Biochemist: How does an antibody grip a surface where a few hydrophobic side chains lie among many water-loving carboxylates? That is the problem posed by this largely helical site on a DUF7344 domain-containing protein from Halobacteriales.

The target is: MATTSSSGDRTEQGLPEEVVADLLSDDTRRRALSILADRGEPVVVADLAAAVLAAQRDIEPAAVPDSARDELTEELFTEHLPKLTATDVVAYDSMVGTVEIQRRDAVPTDLR

The starting Fv is: VH: QITLKESGPTLVKPTQTLTLTCTFSGFESKQRRPMSSWIRQPPGKALEWLASILSKKMKSYNPSLKSRLTVTKDTSKNQVVLTMTNMDPVDTATYYCARFFKSYFEYWGQGTLVTVSS VL: DIQMTQSPSSLSTSVGDRVTITCRASQDILWNPAWYQQKPGKAPKLLIYDNFRLTSGVASRFSGSGSGTDFTFTISSLQPEDVATYFCQQRVFPQATFGQGTKLEIK

The two are predicted to dock like this:
Amino acid sequence: MATTSSSGDRTEQGLPEEVVADLLSDDTRRRALSILADRGEPVVVADLAAAVLAAQRDIEPAAVPDSARDELTEELFTEHLPKLTATDVVAYDSMVGTVEIQRRDAVPTDLR
Amino acid sequence: QITLKESGPTLVKPTQTLTLTCTFSGFESKQRRPMSSWIRQPPGKALEWLASILSKKMKSYNPSLKSRLTVTKDTSKNQVVLTMTNMDPVDTATYYCARFFKSYFEYWGQGTLVTVSS
Amino acid sequence: DIQMTQSPSSLSTSVGDRVTITCRASQDILWNPAWYQQKPGKAPKLLIYDNFRLTSGVASRFSGSGSGTDFTFTISSLQPEDVATYFCQQRVFPQATFGQGTKLEIK
């Protein structure tokens, strides 16, 4: 079977530019996408929250206070993941509570 | 202020599937992003959170029960539906729907007692 | 996992007495738990939330205090209508964890 994957920006049935710009307009969403793209595997939402906070505060994930992680976990669930899942940029698995990037091409290369 | 009401069967047999509906009316501010939740309470025992739903894709389940639970939302009918498979007598409880906002359950339905017996 | 342990499990006291119920978290929590009242045959009612605030319409004899792992719910002068079971509640999103409850009765 022939493969044409990894040709960079060859998939053009993706999102309109203004939708991508909206998704990337929020610092939390940008950082979440960057982390998900780097890992390339499912991430528990609370662990994603810790990683985002660690990057925002320039600290280790283990140093992130539990209460801050819990607050951002709720923010990710209620404010950010609905947008990212509705556009199929990420997938959320409600049975295990994980998120995984689906459209790496929606993330600018300088963020990956 | 919103009002919530649970509806569904009050008696089910072991192994059957329970389907409960929460119907809500009234207004919530669009600035608020509350989730709809299901919580149960066996007679004389503590409250147990079962599931929450914000949207078709954004939902969560109690890990110990997740294989038996499905929560869905019908926005056009202002309804949230809980399905729980393979009912057992230990599942006998009062089932509540509630609205969860930030840290607490602000609005509760009156509850419906579901008895699981032969 | 944060567990909430309430004490006592039941309490019998007289009208006019001060009632104290404690809730202990298994880990340090940075925000205060909510407190609920549940009368027989009724749904829980939120009494205390966010920084020990009383829900609208809740009598001033109810109060909450504490920090870290130890939290206290107080009824300054018990009234007959306060007969109920009381629960504390902590959240680790998206889950909610309730205390075992304290059944309050009048002698």
């Amino acid at each position: 079977m022939a493969t044409t994957s990894s040709s960079g920006d060859r998939t053009e049935q993706g999102l309109p530019e203004e939708v991508v710009a909206d998704l990337l307009s929020d610092d939390t969403r940008r950082r979440a996408l960057s982390i998900l793209a780097d890992r390339g595997e499912p991430v528990v939402v609370a662990d994603l929250a810790a990683a985002v906070l660690a990057a925002q505060r320039d600290i280790e994930p283990a140093a992130v206070p539990d209460s801050a992680r819990d607050e951002l976990t709720e923010e990710l669930f209620t404010e950010h993941l609905p947008k990212l899942t509705a556009t199929d940029v990420v997938a959320y698995d409600s049975m295990v509570g994980t998120v995984e990037i689906q459209r790496r091409d929606a993330v600018p290369t300088d963020l990956r | 202020q919103i009002t919530l009401k649970e509806s569904g069967p009050t008696l089910v047999k072991p192994t059957q599937t329970l389907t409960l509906t929460c119907t809500f009316s009234g207004f919530e501010s669009k600035q608020r992003r509350p989730m709809s939740s299901w919580i149960r309470q066996p007679p004389g025992k503590a409250l147990e959170w079962l599931a929450s739903i914000l949207s078709k894709k954004m939902k969560s389940y109690n890990p110990s029960l997740k294989s038996r639970l499905t929560v869905t939302k019908d926005t056009s009918k202002n309804q949230v539906v809980l399905t729980m498979t393979n009912m057992d007598p230990v599942d006998t409880a009062t089932y509540y729907c509630a609205r969860f906002f930030k840290s607490y359950f602000e609005y509760w339905g009156q509850g419906t007692l579901v008895t699981v017996s032969s | 996992d944060i567990q909430m342990t309430q004490s006592p499990s039941s309490l019998s006291t007289s009208v006019g007495d001060r009632v104290t119920i404690t809730c202990r978290a298994s880990q340090d929590i940075l925000w205060n738990p909510a407190w609920y009242q549940q009368k027989p045959g009724k749904a829980p009612k939120l009494l205390i939330y966010d920084n020990f605030r009383l829900t609208s319409g809740v009598a001033s004899r109810f109060s909450g205090s504490g920090s870290g792992t130890d939290f206290t719910f107080t009824i300054s002068s018990l009234q007959p209508e306060d007969v109920a079971t009381y629960f504390c509640q902590q959240r680790v999103f998206p889950q909610a964890t309730f205390g075992q409850g304290t059944k309050l009765e009048i002698k």

Structural biologist: Every structure and effect here is computed by comparing predicted interfaces, and none is measured. HC and LC mark the antibody's heavy and light chains, each numbered sequentially; unmarked residues belong to the target.

Biochemist: With that Fv as the template, what does HC R32G do?

Structural biologist: HC Arg32, in CDR-H1, has no lasting target contact. The mutation is predicted to destabilize the complex greatly, leaving no reliable binding mode. Contacts don't explain this, though glycine may loosen the loop.

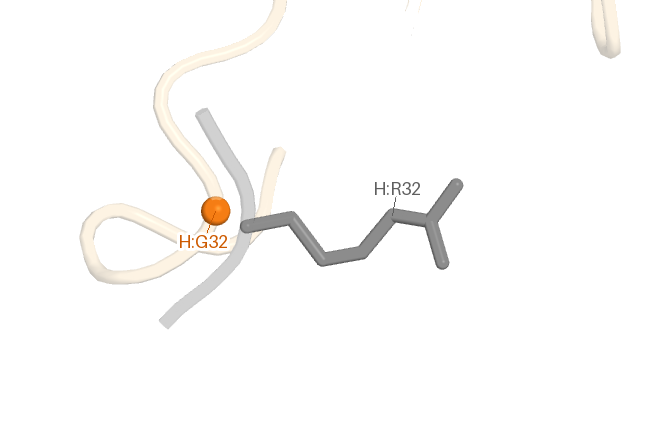
HC R32G, with no target residue near enough to draw; close-ups show old side chains gray, new ones orange and target residues blue. Here and below, any dashes link polar atoms that lie close in one sampled model; some don't hold up in repeat predictions, and the text doesn't count them.

Biochemist: And HC K102N, in CDR-H3?

Structural biologist: HC Lys102 hydrogen-bonds to Glu74 through its backbone. Asparagine is predicted to destabilize the complex sharply, and the antibody's placement becomes uncertain. The backbone remains available, so losing positive charge may be the trouble.

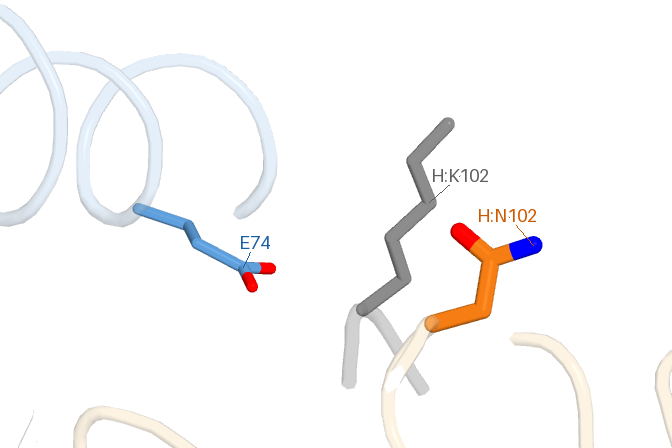
HC K102N beside Glu74.

Biochemist: What about HC M58H with HC K102Y?

Structural biologist: HC Met58, in CDR-H2, nestles against Phe77, Leu81, Pro82 and Tyr92, while HC Lys102 bonds to Glu74. A large destabilization is predicted, with no dependable arrangement. Polar histidine may suit that hydrophobic patch poorly, but a charge disappears too.

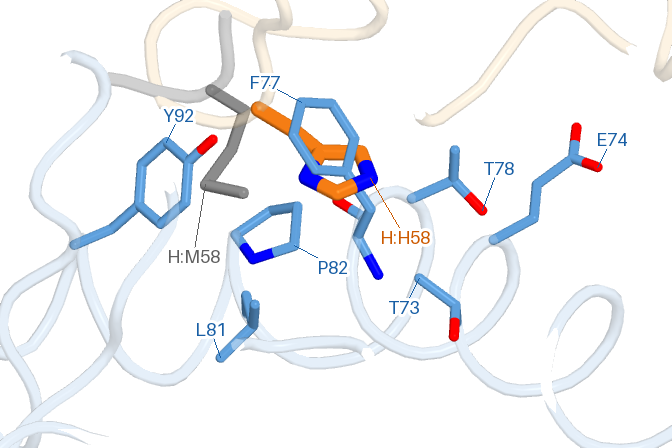
HC M58H near Phe77, Leu81, Pro82 and Tyr92.

Biochemist: And HC L54W with HC K102H?

Structural biologist: HC Leu54, in CDR-H2, rests on Thr78, and the lysine bonded to Glu74 is again replaced. This pair is predicted to destabilize the complex severely, and docking is unresolved. Indole bulk or lost charge could be responsible.

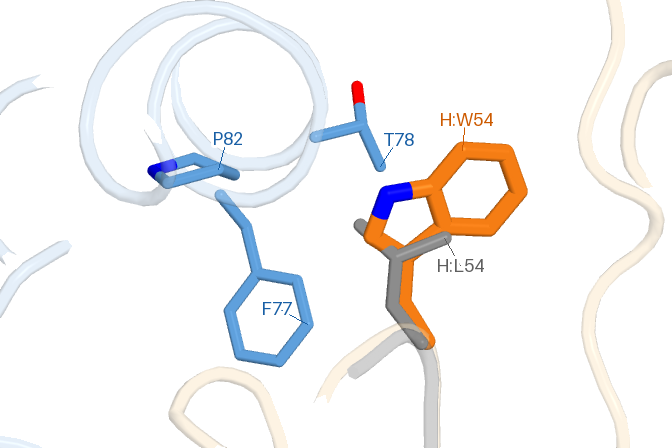
HC L54W near Phe77, Thr78 and Pro82.

Biochemist: How do LC L30F and LC F93Y fare together?

Structural biologist: LC Leu30, in CDR-L1, touches Ser67; LC Phe93, in CDR-L3, lies against Thr73, Glu74 and Phe77. The predicted complex is far less stable, with no trustworthy geometry. Either the larger ring or the added hydroxyl might crowd the helix.

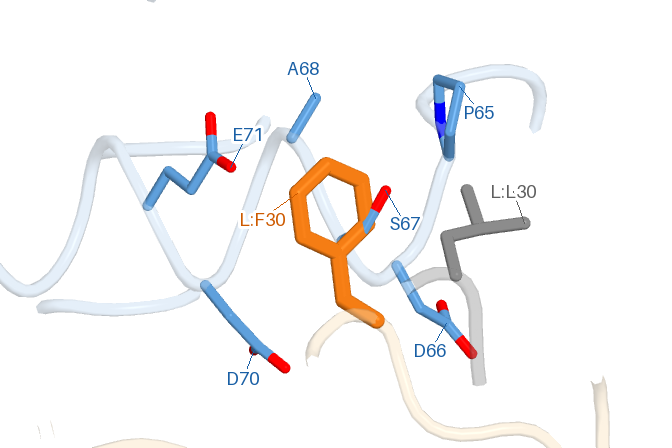
LC L30F near Asp66, Ser67 and Asp70.

Biochemist: What of HC L54A with HC K59R?

Structural biologist: HC Leu54 covers Thr78, and the backbone of HC Lys59, also in CDR-H2, bonds to Tyr92. The combination is predicted to destabilize the complex markedly, leaving its structure uncertain. Alanine may sacrifice packing, although arginine could contribute.

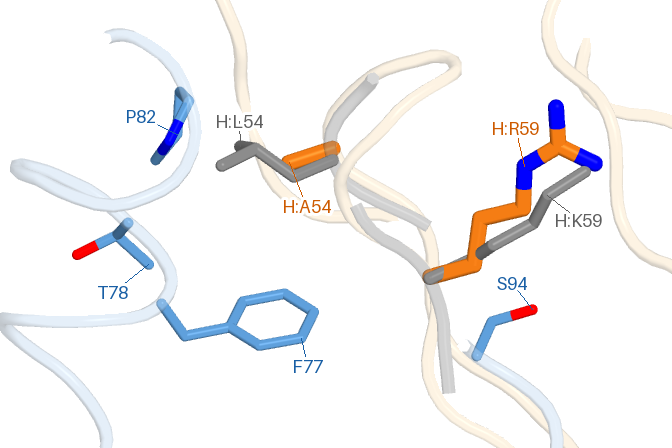
HC L54A and HC K59R near Phe77, Thr78 and Ser94.

Biochemist: And HC S103R, in CDR-H3?

Structural biologist: HC Ser103 has no regular partner on the target. Arginine is predicted to stabilize the complex greatly, and this variant becomes the template. It forms salt bridges with Glu71 and Glu74 and a backbone hydrogen bond to Glu74, so its long, cationic side chain probably reaches acids that serine cannot.

Elsewhere, HC Ser60 meets Phe77, HC Phe100 meets Glu74, and LC Asp1 bonds to Asp66. HC Arg33 loses its bond to Thr78, while HC Lys102 and LC Arg91 lose theirs to Glu74.

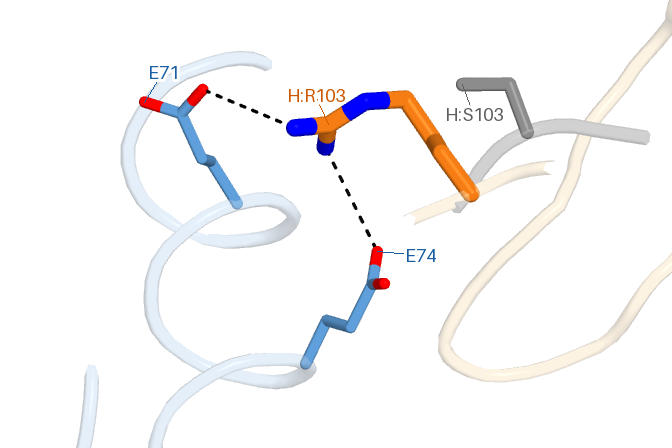
HC S103R beside Glu71 and Glu74.

Biochemist: On that template, what about HC Y61V with LC I29E?

Structural biologist: HC Tyr61, in CDR-H2, leans on Ser94 and Met95; LC Ile29, in CDR-L1, grazes Ser67. Strong destabilization is predicted, without a credible docking. Valine may lose the ring's packing, or glutamate may repel the acidic helix.

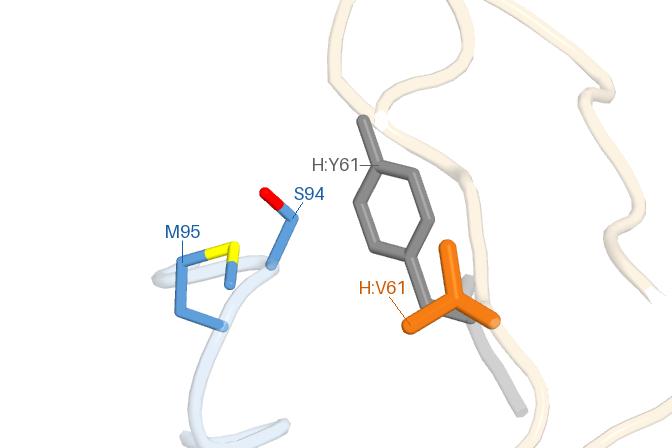
HC Y61V beside Ser94 and Met95.

Biochemist: And HC K59Y alone?

Structural biologist: HC Lys59 makes that backbone bond to Tyr92. Tyrosine is predicted to destabilize the complex substantially. Its backbone bonds instead to Ser94, which it also rests against, and the antibody shifts. HC Met35 and HC Ser60 leave Phe77 and HC Leu54 leaves Thr78, which probably outweighs the new contact.

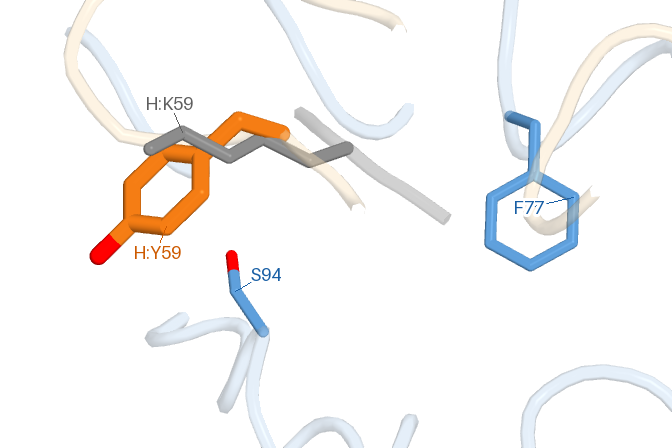
HC K59Y with Phe77 and Ser94.

Biochemist: What happens with HC M58V plus LC F93Y?

Structural biologist: Both original residues touch Phe77, the methionine within the hydrophobic patch and the phenylalanine beside Thr73 and Glu74. The pair is predicted to destabilize the complex heavily. The antibody sits differently: HC Val58 makes no persistent contact, and LC Tyr93 lies on Asp70, Glu71 and Glu74. Their departure from Phe77 is a plausible cause.

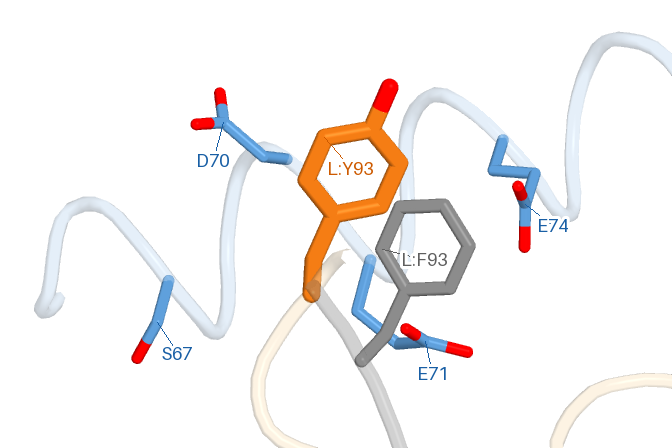
LC F93Y near Asp70, Glu71 and Glu74.

Biochemist: And HC K57D, in CDR-H2?

Structural biologist: HC Lys57 lies against Thr85, hydrogen-bonds to its backbone and forms a salt bridge with Asp88. Reversing the charge is predicted to destabilize the complex greatly, and no convincing placement emerges. Aspartate likely falls short of Thr85 and repels Asp88.

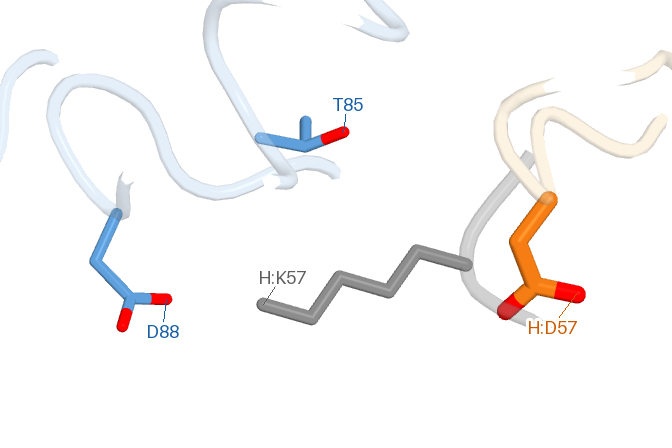
HC K57D beside Thr85 and Asp88.

Biochemist: What does HC K102R do?

Structural biologist: In this template HC Lys102 only brushes Glu74. Arginine is predicted to stabilize the complex and is carried forward. The backbone bond to Glu74 passes to it from HC Arg103. LC Leu30 gains Asp66 and Asp70, and LC Trp31 hydrogen-bonds to Asp70, while HC Ser60 and HC Phe100 lose their packing. Considering asparagine, tyrosine and histidine too, this position seems to prefer a cation, though the latter two come with other mutations.

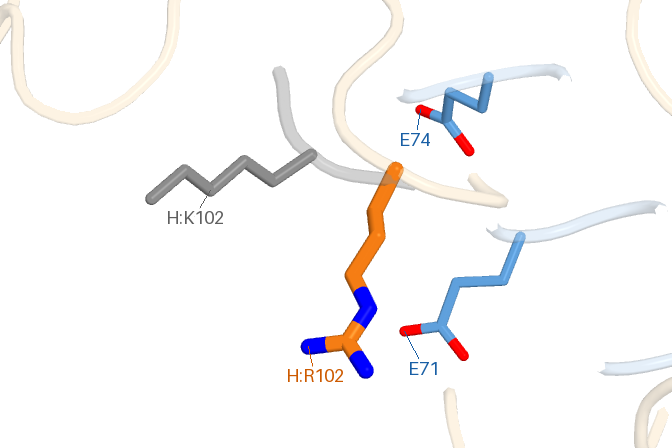
HC K102R near Glu71 and Glu74.

Biochemist: And HC S55N, in CDR-H2?

Structural biologist: HC Ser55 makes no consistent contact. Predicted stability is essentially unchanged, so the template keeps serine. Asparagine skims Pro82, and HC Leu54, HC Ser60 and HC Phe100 gain packing, but the recent light-chain contacts disappear. These changes may cancel.

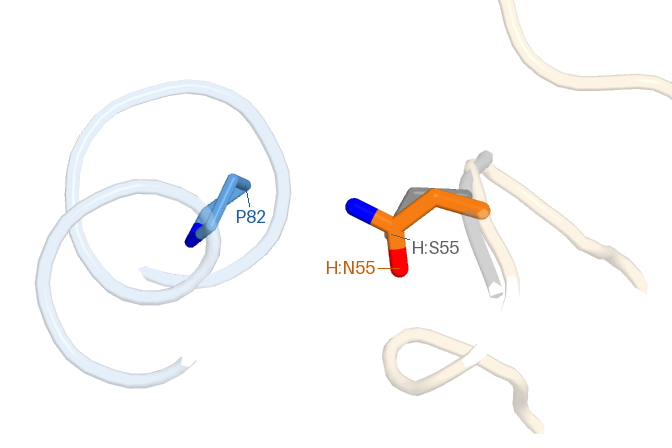
HC S55N beside Pro82.

Biochemist: How about HC M35Y, in CDR-H1?

Structural biologist: HC Met35 sits against Phe77. Tyrosine is predicted to destabilize the complex strongly, although it touches Phe77 and Thr78 and bonds to the Phe77 backbone. Despite gains at HC Arg103, HC Leu54 trades Thr78 for Pro82, HC Tyr61 loses Met95, and LC Trp31 loses Ser67. The rigid ring perhaps displaces its neighbors.

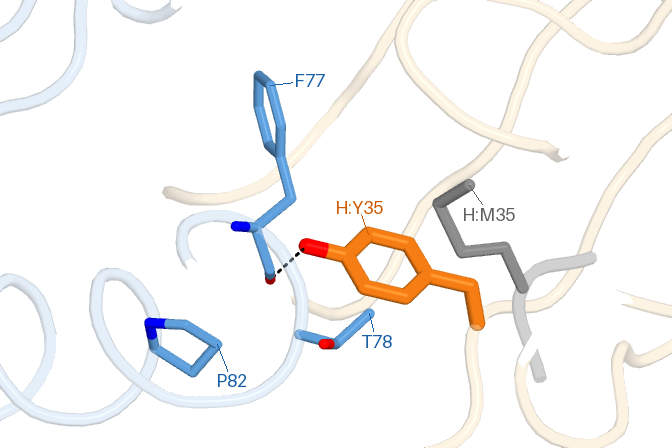
HC M35Y near Phe77, Thr78 and Pro82.

Biochemist: And HC S60V with LC R91N?

Structural biologist: HC Ser60, in CDR-H2, just reaches Phe77; LC Arg91, in CDR-L3, now forms salt bridges with Asp70 and Glu74. The prediction is a much less stable complex of uncertain geometry. Branched valine may fit badly, or asparagine may replace arginine poorly.

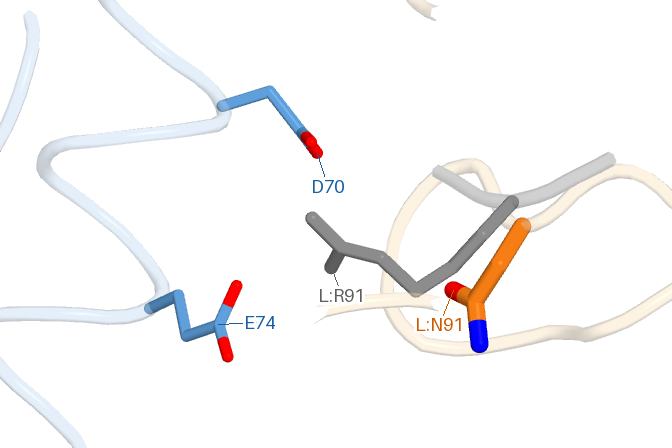
LC R91N near Asp70 and Glu74.

Biochemist: What about LC L30I with LC R91L?

Structural biologist: LC Leu30 contacts Asp66 and Asp70, and LC Arg91 has those salt bridges. Together the mutations are predicted to stabilize the complex, and both enter the template. LC Ile30 touches Asp66, Ser67 and Asp70, while LC Leu91 scarcely reaches Asp70. The bridges thus seem dispensable here. Better packing may compensate, but neither mutation can take sole credit.

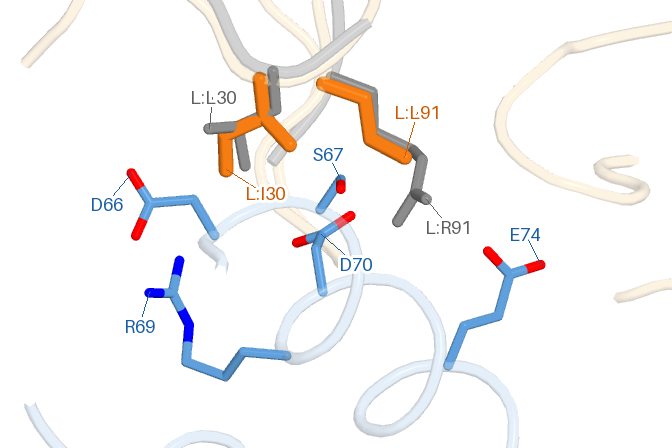
LC L30I and LC R91L near Asp66, Ser67, Asp70 and Glu74.

Biochemist: Which variant ranks highest overall?

Structural biologist: The one combining HC K102R, HC S103R, LC L30I and LC R91L, whose confidently modelled complex is predicted to be far more stable than the starting one.

Its sequence is: VH: QITLKESGPTLVKPTQTLTLTCTFSGFESKQRRPMSSWIRQPPGKALEWLASILSKKMKSYNPSLKSRLTVTKDTSKNQVVLTMTNMDPVDTATYYCARFFRRYFEYWGQGTLVTVSS VL: DIQMTQSPSSLSTSVGDRVTITCRASQDIIWNPAWYQQKPGKAPKLLIYDNFRLTSGVASRFSGSGSGTDFTFTISSLQPEDVATYFCQQLVFPQATFGQGTKLEIK

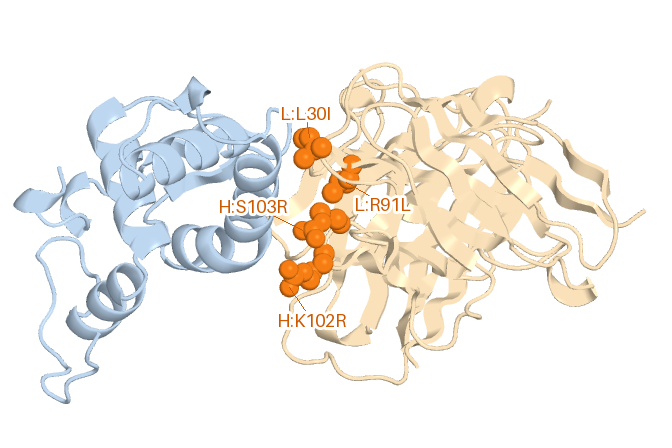
The whole complex, with the target pale blue, the antibody pale orange and the mutated side chains as orange spheres.

Biochemist: So what does this target want from a binder?

Structural biologist: The predictions favor hydrophobic packing around Phe77 and Thr78, from flexible HC Met35 and HC Met58, aliphatic HC Leu54 and aromatic LC Phe93. On one side, they favor cationic HC Lys57 at Asp88, the HC Lys59 backbone at Tyr92, and the HC Tyr61 ring at Met95, which HC Lys66 also contacts. On the other, LC Ile30 and LC Trp31 cover the helix around Asp70.

Arginines at HC positions 102 and 103 are favored too, although neither shows a steady contact in the final model, so general charge attraction may matter more than a particular salt bridge. The predictions argue against adding acids near the target's carboxylates, removing the charge at HC 102, placing glycine at HC 32, or putting tyrosine at HC 35 or HC 59.